User: Which surface does this 79-residue minibinder cover on its target, a gamma-glutamylcyclotransferase family protein from Planctomycetia?

Target: MASAITLLFVYGTLKRGGRNYPRIADQEFVAEVATAARYRVVDLGPYPGLIRDAVNGLAVHGELFAVDARGLAELDEFEDVPNLFVRDLVEIPGYESVWAYYTNVPAPAGARTGDRWPLAGGSGRDS

Starting binder: QKKFTREEIEKNPEGYLKFLNETIENLFKKYLKALGKGDSAAAKEFQEKIEYLIAIMNMPKKYLKEKEEAEKSGKSSSQ

Computed backbone of the complex, before any changes:
């Protein structure tokens, strides 16, 4: 019964106040954090995604949760891992072994990017 | 773990379209399961993911059509 704990960085609709927060609300909120400047949030239309950008990336703002194995499995199912999203490590200063969901389907050409969801100067759908 | 970069899609638009269709089929099963459990919020999220994938299928379809047209005119893609 020992439960493995995963530190999960969320940047989109799973954040507190987001429309999918109920999917993670039974897990422990740890902190508001930002990534190293090697990433971007991408506006996919109905929801955001995360991509790497090692050269011109941004510090992406989001929230860190401590998630048990059951909660993580349910979130992976919800995010359709490994098809729609993949879960992999993300660099968060001050924390080790933090995971995030990255889009596995390239965004449409011209998709807006930025350092947080909803993106500045516009609105993502239903934050 | 299959990752589709834009370069990989250009080289294999048929494989990417197959991947998208299979993902849509899987998401539709999750949509029906969510409805059966009365989880309308999850069902709506799965529906939106499906609609997104349908919308982006135009890129690989366009590239495949361009490849076919180039072959008919005697032109070939440079690599």
């Amino acid at each position: 019964m020992a439960s493995a704990i995963t530190l999960l960085f969320v940047y989109g609709t799973l954040k507190r106040g987001g429309r999918n927060y109920p999917r993670i609300a039974d897990q422990e909120f740890v902190a508001e954090v930002a990534t190293a400047a090697r990433y971007r949030v991408v506006d996919l239309g109905p929801y955001p995604g995360l991509i790497r950008d090692a050269v011109n990336g941004l510090a992406v703002h989001g929230e860190l949760f401590a998630v048990d194995a059951r909660g993580l499995a349910e979130l992976d199912e919800f995010e359709d891992v490994p098809n729609l999203f993949v879960r992999d490590l993300v660099e968060i200063p001050g924390y080790e072994s933090v995971w995030a969901y990255y889009t596995n389907v390239p965004a449409p050409a011209g998709a807006r990017t930025g350092d947080r969801w909803p993106l500045a100067g516009g609105s993502g759908r239903d934050s | 773990q299959k990752k589709f970069t834009r370069e990989e899609i250009e080289k294999n638009p048929e494989g990417y379209l197959k991947f998208l269709n299979e993902t849509i089929e899987n998401l539709f099963k999750k949509y029906l399961k969510a409805l059966g459990k009365g989880d309308s919020a999850a069902a709506k999220e799965f529906q939106e993911k499906i609609e997104y994938l349908i919308a982006i299928m135009n890129m690989p379809k366009k590239y495949l059509k361009e490849k076919e047209e180039a072959e008919k005119s005697g032109k070939s893609s440079s690599q």

Expert: It covers a patch made mostly of loops, chiefly using its second and third helices. The target offers basic Arg19 and Arg23, acidic Glu77, Glu79 and Asp80, and nonpolar surface around Tyr47, Phe78, Leu84 and Val105 to Pro108. All structures and effects here are computed predictions, assessed at the interface rather than measured.

User: What happens with Asp39Asn, Ala42Ser and Tyr52Arg in the binder?

Expert: Asp39 forms a salt bridge with target Arg23, which Ala42 grazes, and Tyr52 rests against target Leu44, Tyr47 and Pro108. This candidate is expected to hurt greatly relative to the incumbent, the best design so far. No reliable complex is predicted, perhaps because a charge replaces a ring in nonpolar surroundings.

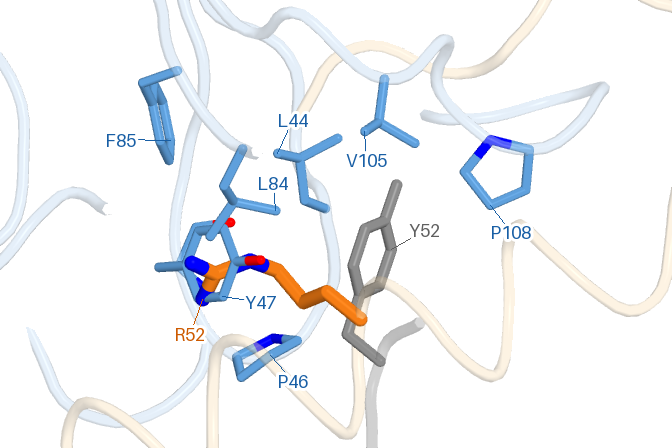
Tyr52Arg is shown near target Leu44, Tyr47 and Pro108, with the old side chain gray, the new one orange and target residues blue. Each close-up shows one of several predicted models, with close polar atoms joined by dashes; the text counts only contacts that most of the models share.

User: What about Lys3Leu, Tyr16Ala and Leu20Arg?

Expert: Lys3 lies near the like charge of target Arg52. Tyr16 and Leu20 brush target Val105, with Tyr16 also reaching Pro106. The substitutions are expected to hurt badly. The binder's placement becomes uncertain, possibly because helix 2 loses nonpolar bulk.

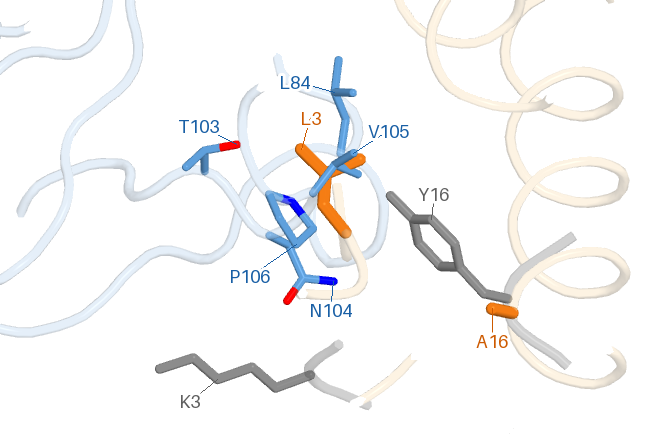
Tyr16Ala and Lys3Leu appear beside target Asn104, Val105 and Pro106.

User: And Lys30Arg, Asp39Ala, Ala42Met and Glu48Arg?

Expert: Lys30 pairs with target Glu77 and Asp80, Glu48 with target Arg19, and Asp39 with target Arg23, beside Ala42. Little change is expected, so the incumbent stays. Arg30 keeps the Asp80 bridge and Met42 meets target Arg23 and Phe78, but the other bridges go and Arg48 faces positive Arg19. Gains and losses may cancel.

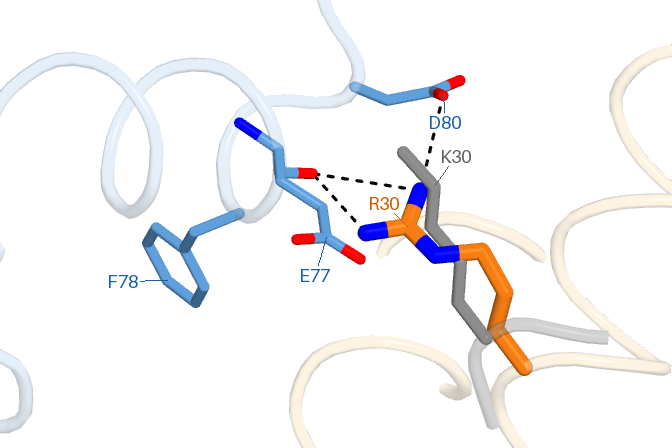
Lys30Arg is drawn with target Glu77, Phe78 and Asp80.

User: How do Arg6Gln, Asp39Thr and Phe46Ala fare?

Expert: Arg6 touches target Pro106 and the Ala107 backbone, Asp39 pairs with target Arg23, and Phe46 leans on target Phe78. They are expected to hurt severely, leaving no dependable binding mode. Lost aromatic packing is one plausible cause.

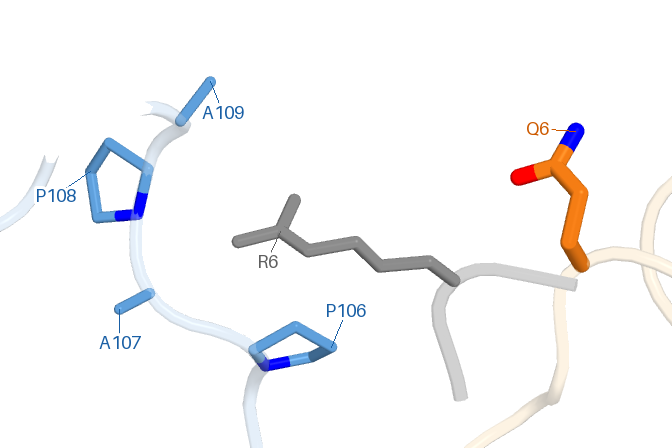
Arg6Gln is shown by target Pro106, Ala107 and Pro108.

User: What of Lys3Gln, Tyr16Phe, Thr23Asn and Asp39Glu?

Expert: Lys3 is near target Arg52, Tyr16 skims target Val105 and Pro106, Thr23 contacts target Asn83, and Asp39 bridges to target Arg23. This set is expected to hurt greatly. Without a trustworthy complex, the cause remains open.

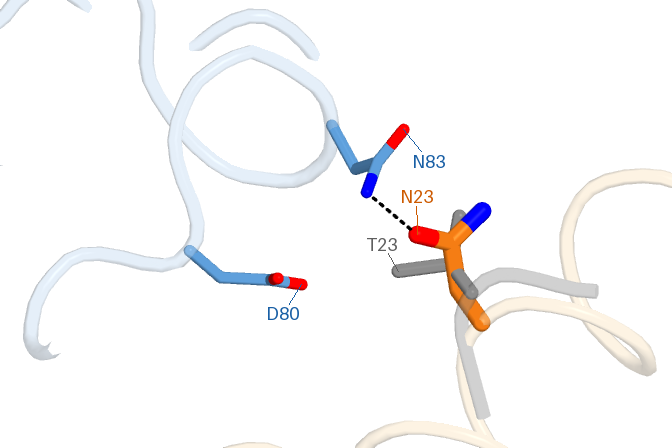
Thr23Asn appears with target Asp80 and Asn83.

User: And Arg6Gln, Thr23Ile, Asn26Ser and Ile56Arg?

Expert: Arg6 meets target Pro106 and Ala107, Thr23 touches target Asn83, Asn26 hydrogen-bonds to target Asp80, and Ile56 lies against target Val105 and Pro108. The candidate is expected to help and becomes the incumbent. Gln6 lets go, but Ile23 adds target Leu84, Ser26 bonds to both Asp80 and Asn83, and Arg56 bonds to the Pro106 backbone while retaining Pro108. Added packing and hydrogen bonds probably outweigh the losses, though no substitution can be credited alone.

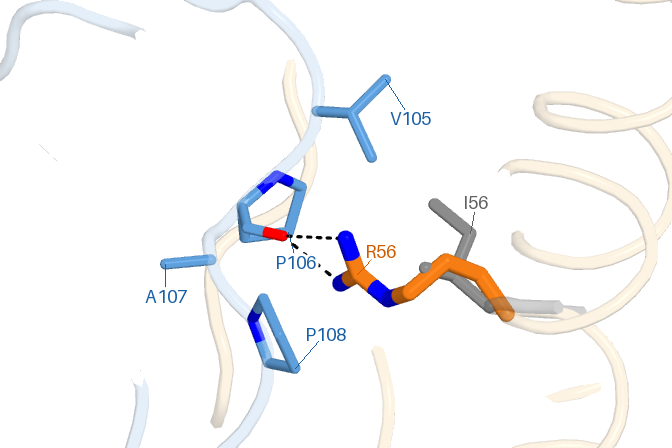
Ile56Arg is drawn alongside target Val105 through Pro108.

User: What follows from Ile23Ser, Glu48Trp, Lys49Val and Arg56Trp?

Expert: Ile23 contacts target Asn83 and Leu84, Glu48 grazes target Pro46, Lys49 lies along target Tyr47 and Leu84, and Arg56 bonds to target Pro106. Together they are expected to hurt badly. No convincing pose emerges, perhaps because both the Leu84 packing and the backbone bond are disturbed.

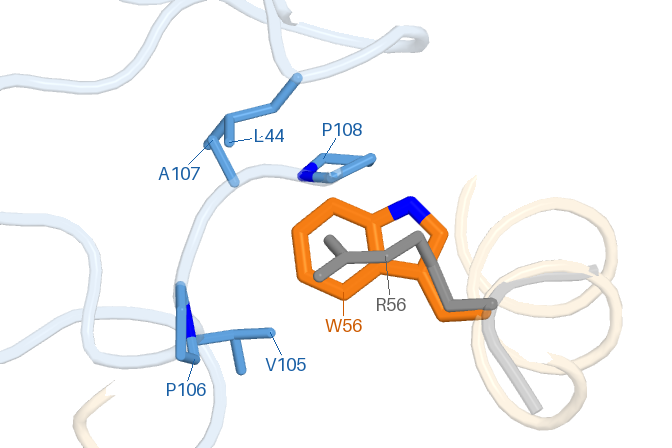
Arg56Trp appears near target Leu44, Pro106 and Pro108.

User: How about Tyr16Phe, Ile23Trp and Glu45Arg?

Expert: Tyr16 rests on target Pro106 and Ile23 on target Asn83 and Leu84, while Glu45 engages target Arg19, Asn20 and Phe78. The trio is expected to hurt severely, and the binder cannot be placed reliably. Arg45 may repel Arg19, and tryptophan may be too bulky.

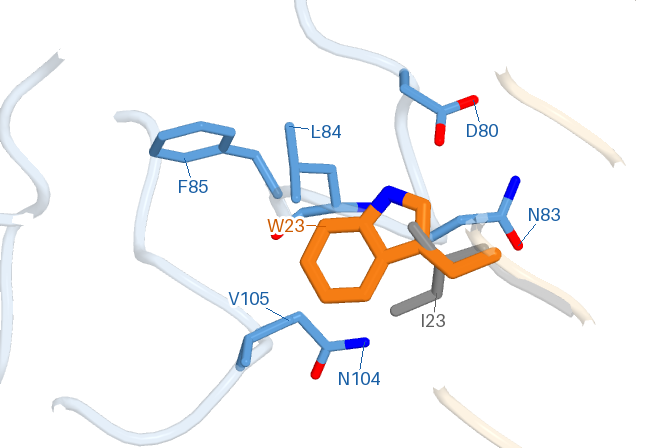
Ile23Trp is shown with target Asp80, Asn83 and Leu84.

User: And Phe4Met, Glu45Gln and Glu48Gly?

Expert: Phe4 and Glu48 lightly touch target Pro106 and Pro46 respectively, and Glu45 pairs with target Arg19. These are expected to hurt greatly. The complex is uncertain, but neutral glutamine cannot form a salt bridge, and glycine may loosen helix 3.

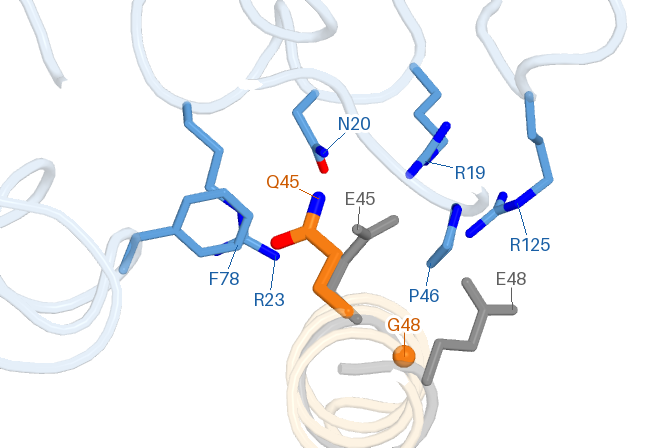
Glu45Gln and Glu48Gly appear by target Arg19, Asn20 and Pro46.

User: What do Ile23Arg, Ser26Lys, Lys33Ala and Met59Gln do?

Expert: Ile23 covers target Asn83 and Leu84, Ser26 bonds to target Asp80 and Asn83, Lys33 pairs with target Glu77, and Met59 has no stable partner. The candidate is expected to hurt heavily. Binder Arg23 bonds to Asn83 but leaves Leu84, and the other new residues make no lasting contact. Long cationic side chains seem to fit poorly here despite the nearby acids.

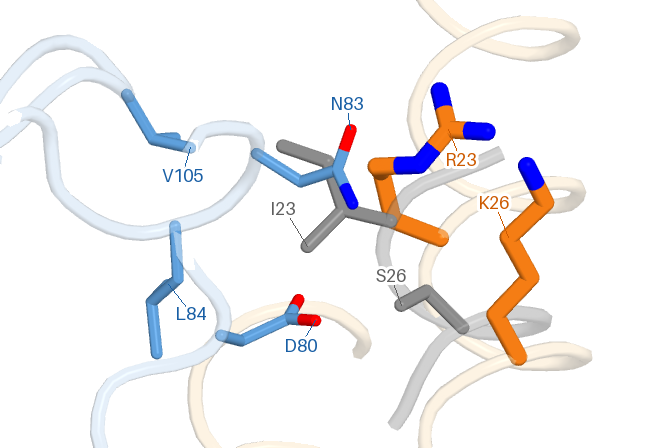
Ile23Arg and Ser26Lys are drawn with target Asp80, Asn83 and Leu84.

User: What about Phe19Leu, Asp39Asn, Glu45Asp and Lys49Met?

Expert: Phe19 sits against target Asn104 and Val105, and Lys49 against target Tyr47 and Leu84. Asp39 and Glu45 pair with target Arg23 and Arg19 respectively. This combination is expected to hurt badly. No credible pose results, possibly because several anchors change at once.

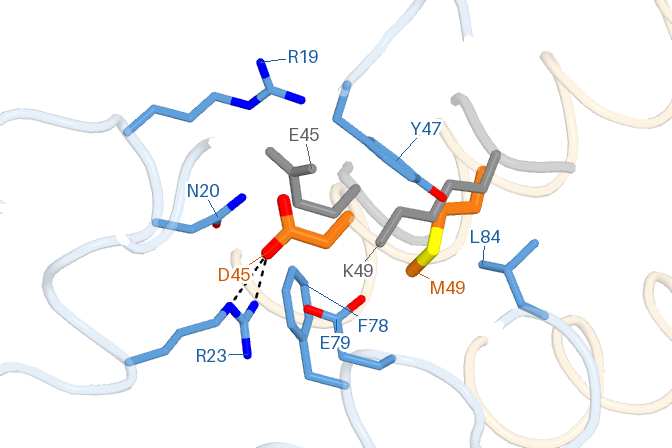
Glu45Asp and Lys49Met are shown among target Arg19, Tyr47 and Phe78.

User: And Leu20Tyr, Asp39Ala and Arg56Leu?

Expert: Leu20 brushes target Val105, Asp39 pairs with target Arg23, and Arg56 holds target Pro106 and Pro108. The substitutions are expected to hurt. Tyr20 and Leu56 both meet Pro106, and Leu56 also Val105, but that packing apparently cannot replace the lost backbone bond and salt bridge.

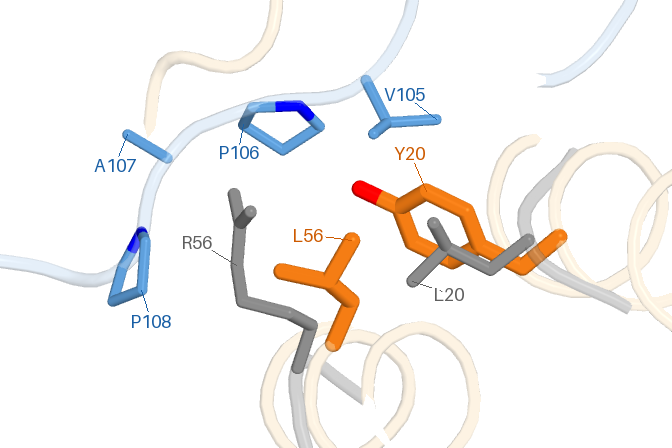
Arg56Leu and Leu20Tyr appear along target Val105 through Pro108.

User: How do Lys3Ser, Tyr16Phe and Glu48Met compare?

Expert: Lys3 skims target Thr103 and Asn104, Tyr16 rests on target Pro106, and Glu48 grazes target Pro46. They are expected to help, and all are carried forward. Ser3 just reaches Asn104, Phe16 keeps Pro106, and Met48 settles against target Arg19 and Pro46. Binder Lys49 also gains a salt bridge to target Glu79. Methionine's flexible nonpolar chain may contribute, and Tyr16Phe now seems unlikely to explain the earlier setbacks alone.

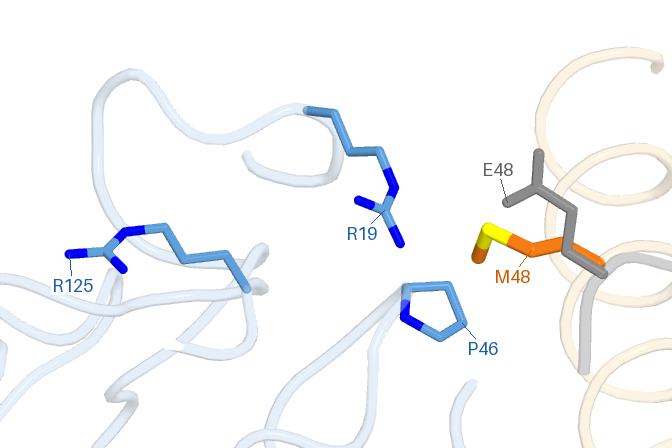
Glu48Met is shown with target Arg19 and Pro46.

User: What happens with Ser3Lys, Ile23Thr and Ser26Asp?

Expert: Ser3 is beside target Asn104, Ile23 covers target Asn83 and Leu84, and Ser26 bonds to target Asp80 and Asn83. The set is expected to hurt greatly, with no reliable placement. Asp26 could repel Asp80, while threonine offers less nonpolar surface.

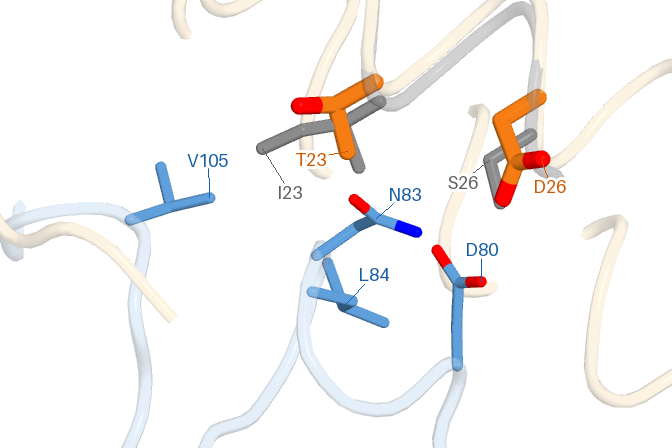
Ile23Thr and Ser26Asp appear near target Asp80, Asn83 and Leu84.

User: And Ser3Val, Leu20Gly, Met48Trp and Arg56Ile?

Expert: Ser3 and Leu20 graze target Asn104 and Val105 respectively, Met48 meets target Arg19 and Pro46, and Arg56 bonds to target Pro106. This candidate is expected to hurt severely. Val3 and Trp48 keep the same partners, Gly20 has none, and Ile56 lies against the loop without the hydrogen bond. That loss and glycine's tendency to weaken helices are plausible causes.

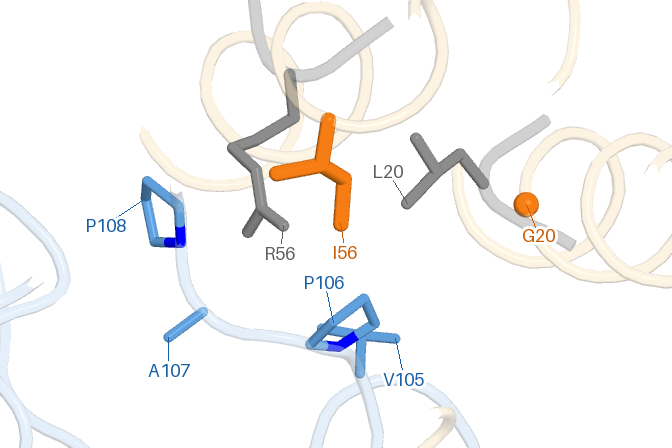
Arg56Ile and Leu20Gly are drawn beside target Val105 through Pro108.

User: What of Lys11Glu, Glu45Asp and Arg56Val?

Expert: Lys11 has no regular target partner, Glu45 engages target Arg19, Asn20 and Phe78, and Arg56 holds target Pro106 and Pro108. These are expected to hurt. Asp45 preserves its contacts whereas Val56 loses them, making position 56 the likelier cause.

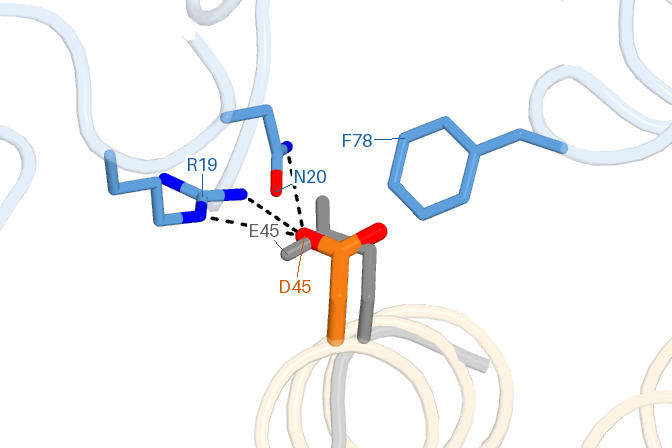
Glu45Asp is shown with target Arg19, Asn20 and Phe78.

User: How about Ala55Leu, Pro60Thr and Lys61Glu?

Expert: None of these helix 3 residues consistently touches the target. The candidate is expected to help and takes over as incumbent. The new side chains also stay off the interface, while binder Ser3 gains a bond to the target Asn104 backbone and Leu20 closes onto target Val105. Direct contacts do not explain the result, though removing proline might steady the helix.

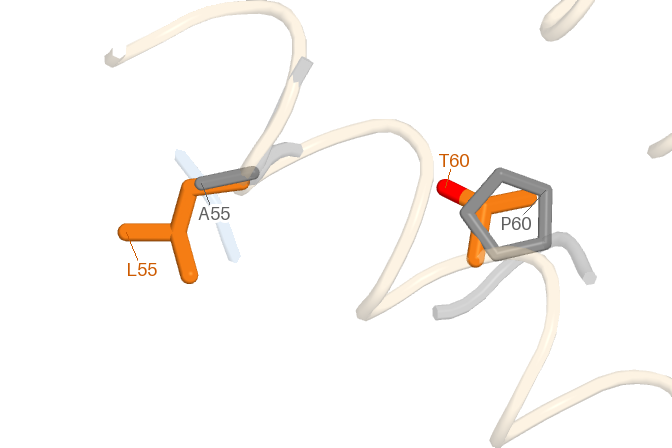
Ala55Leu and Pro60Thr are shown with no target residue close enough to draw.

User: And Lys30Ser, Phe46Val and Met48Phe?

Expert: Lys30 pairs with target Glu77 and Asp80, Phe46 leans on target Phe78, and Met48 on target Pro46. They are expected to hurt greatly. The binder shifts and all three positions lose contact, suggesting that these anchors together help hold its orientation.

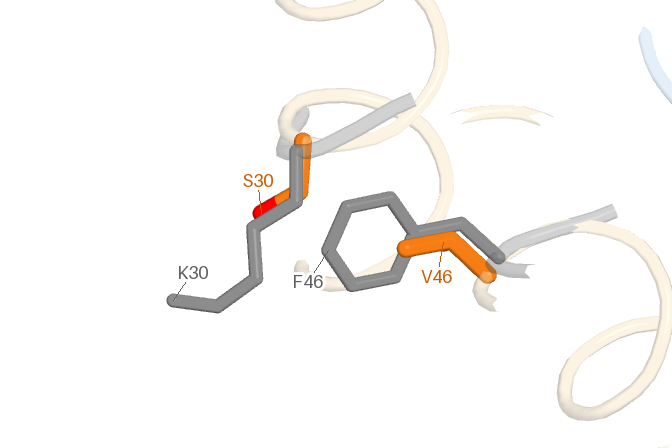
Lys30Ser and Phe46Val appear with the old binder overlaid on the new pose and no target residue in range.

User: Which design is best overall, and what does this target want?

Expert: The best carries Lys3Ser, Arg6Gln, Tyr16Phe, Thr23Ile, Asn26Ser, Glu48Met, Ala55Leu, Ile56Arg, Pro60Thr and Lys61Glu. Together these are expected to help greatly over the start, and the interface is confidently predicted.

Final binder: QKSFTQEEIEKNPEGFLKFLNEIIESLFKKYLKALGKGDSAAAKEFQMKIEYLILRMNMTEKYLKEKEEAEKSGKSSSQ

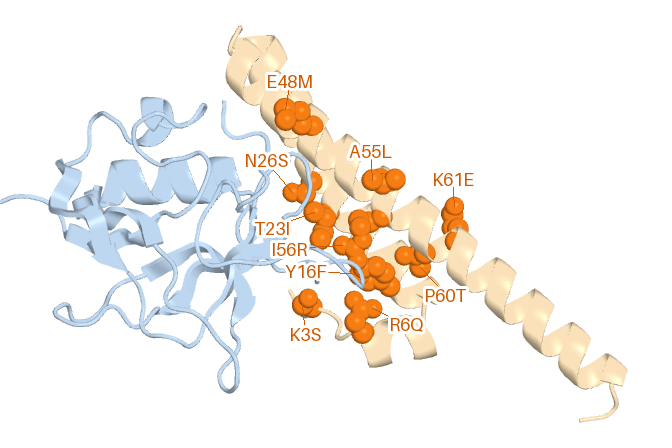
The whole final complex shows the target in pale blue, the binder in pale orange and side chains changed from the start as orange spheres.

On binder helix 2, the predictions favor nonpolar Phe16, Phe19 and Leu20 along target Asn104 to Pro106, and Ile23 and Leu27 against target Leu84. Small, polar Ser26 suits target Asp80 and Asn83, and a positive residue at 30 complements target Glu77 and Asp80.

On helix 3, they favor an acid at 45 for target Arg19 and Asn20, aromatic rings at 46 and 52 for target Phe78 and Tyr47 respectively, and flexible Met48 over target Pro46. Lys49 and Arg56 combine packing with polar bonds, to target Glu79 and the Pro106 backbone respectively.

They disfavor polar or very bulky residues at binder position 23, charge at 26, loss of the acid at 45, nonpolar replacements for Arg56 and glycine within the helices. Because the substitutions come in groups, each preference remains an inference.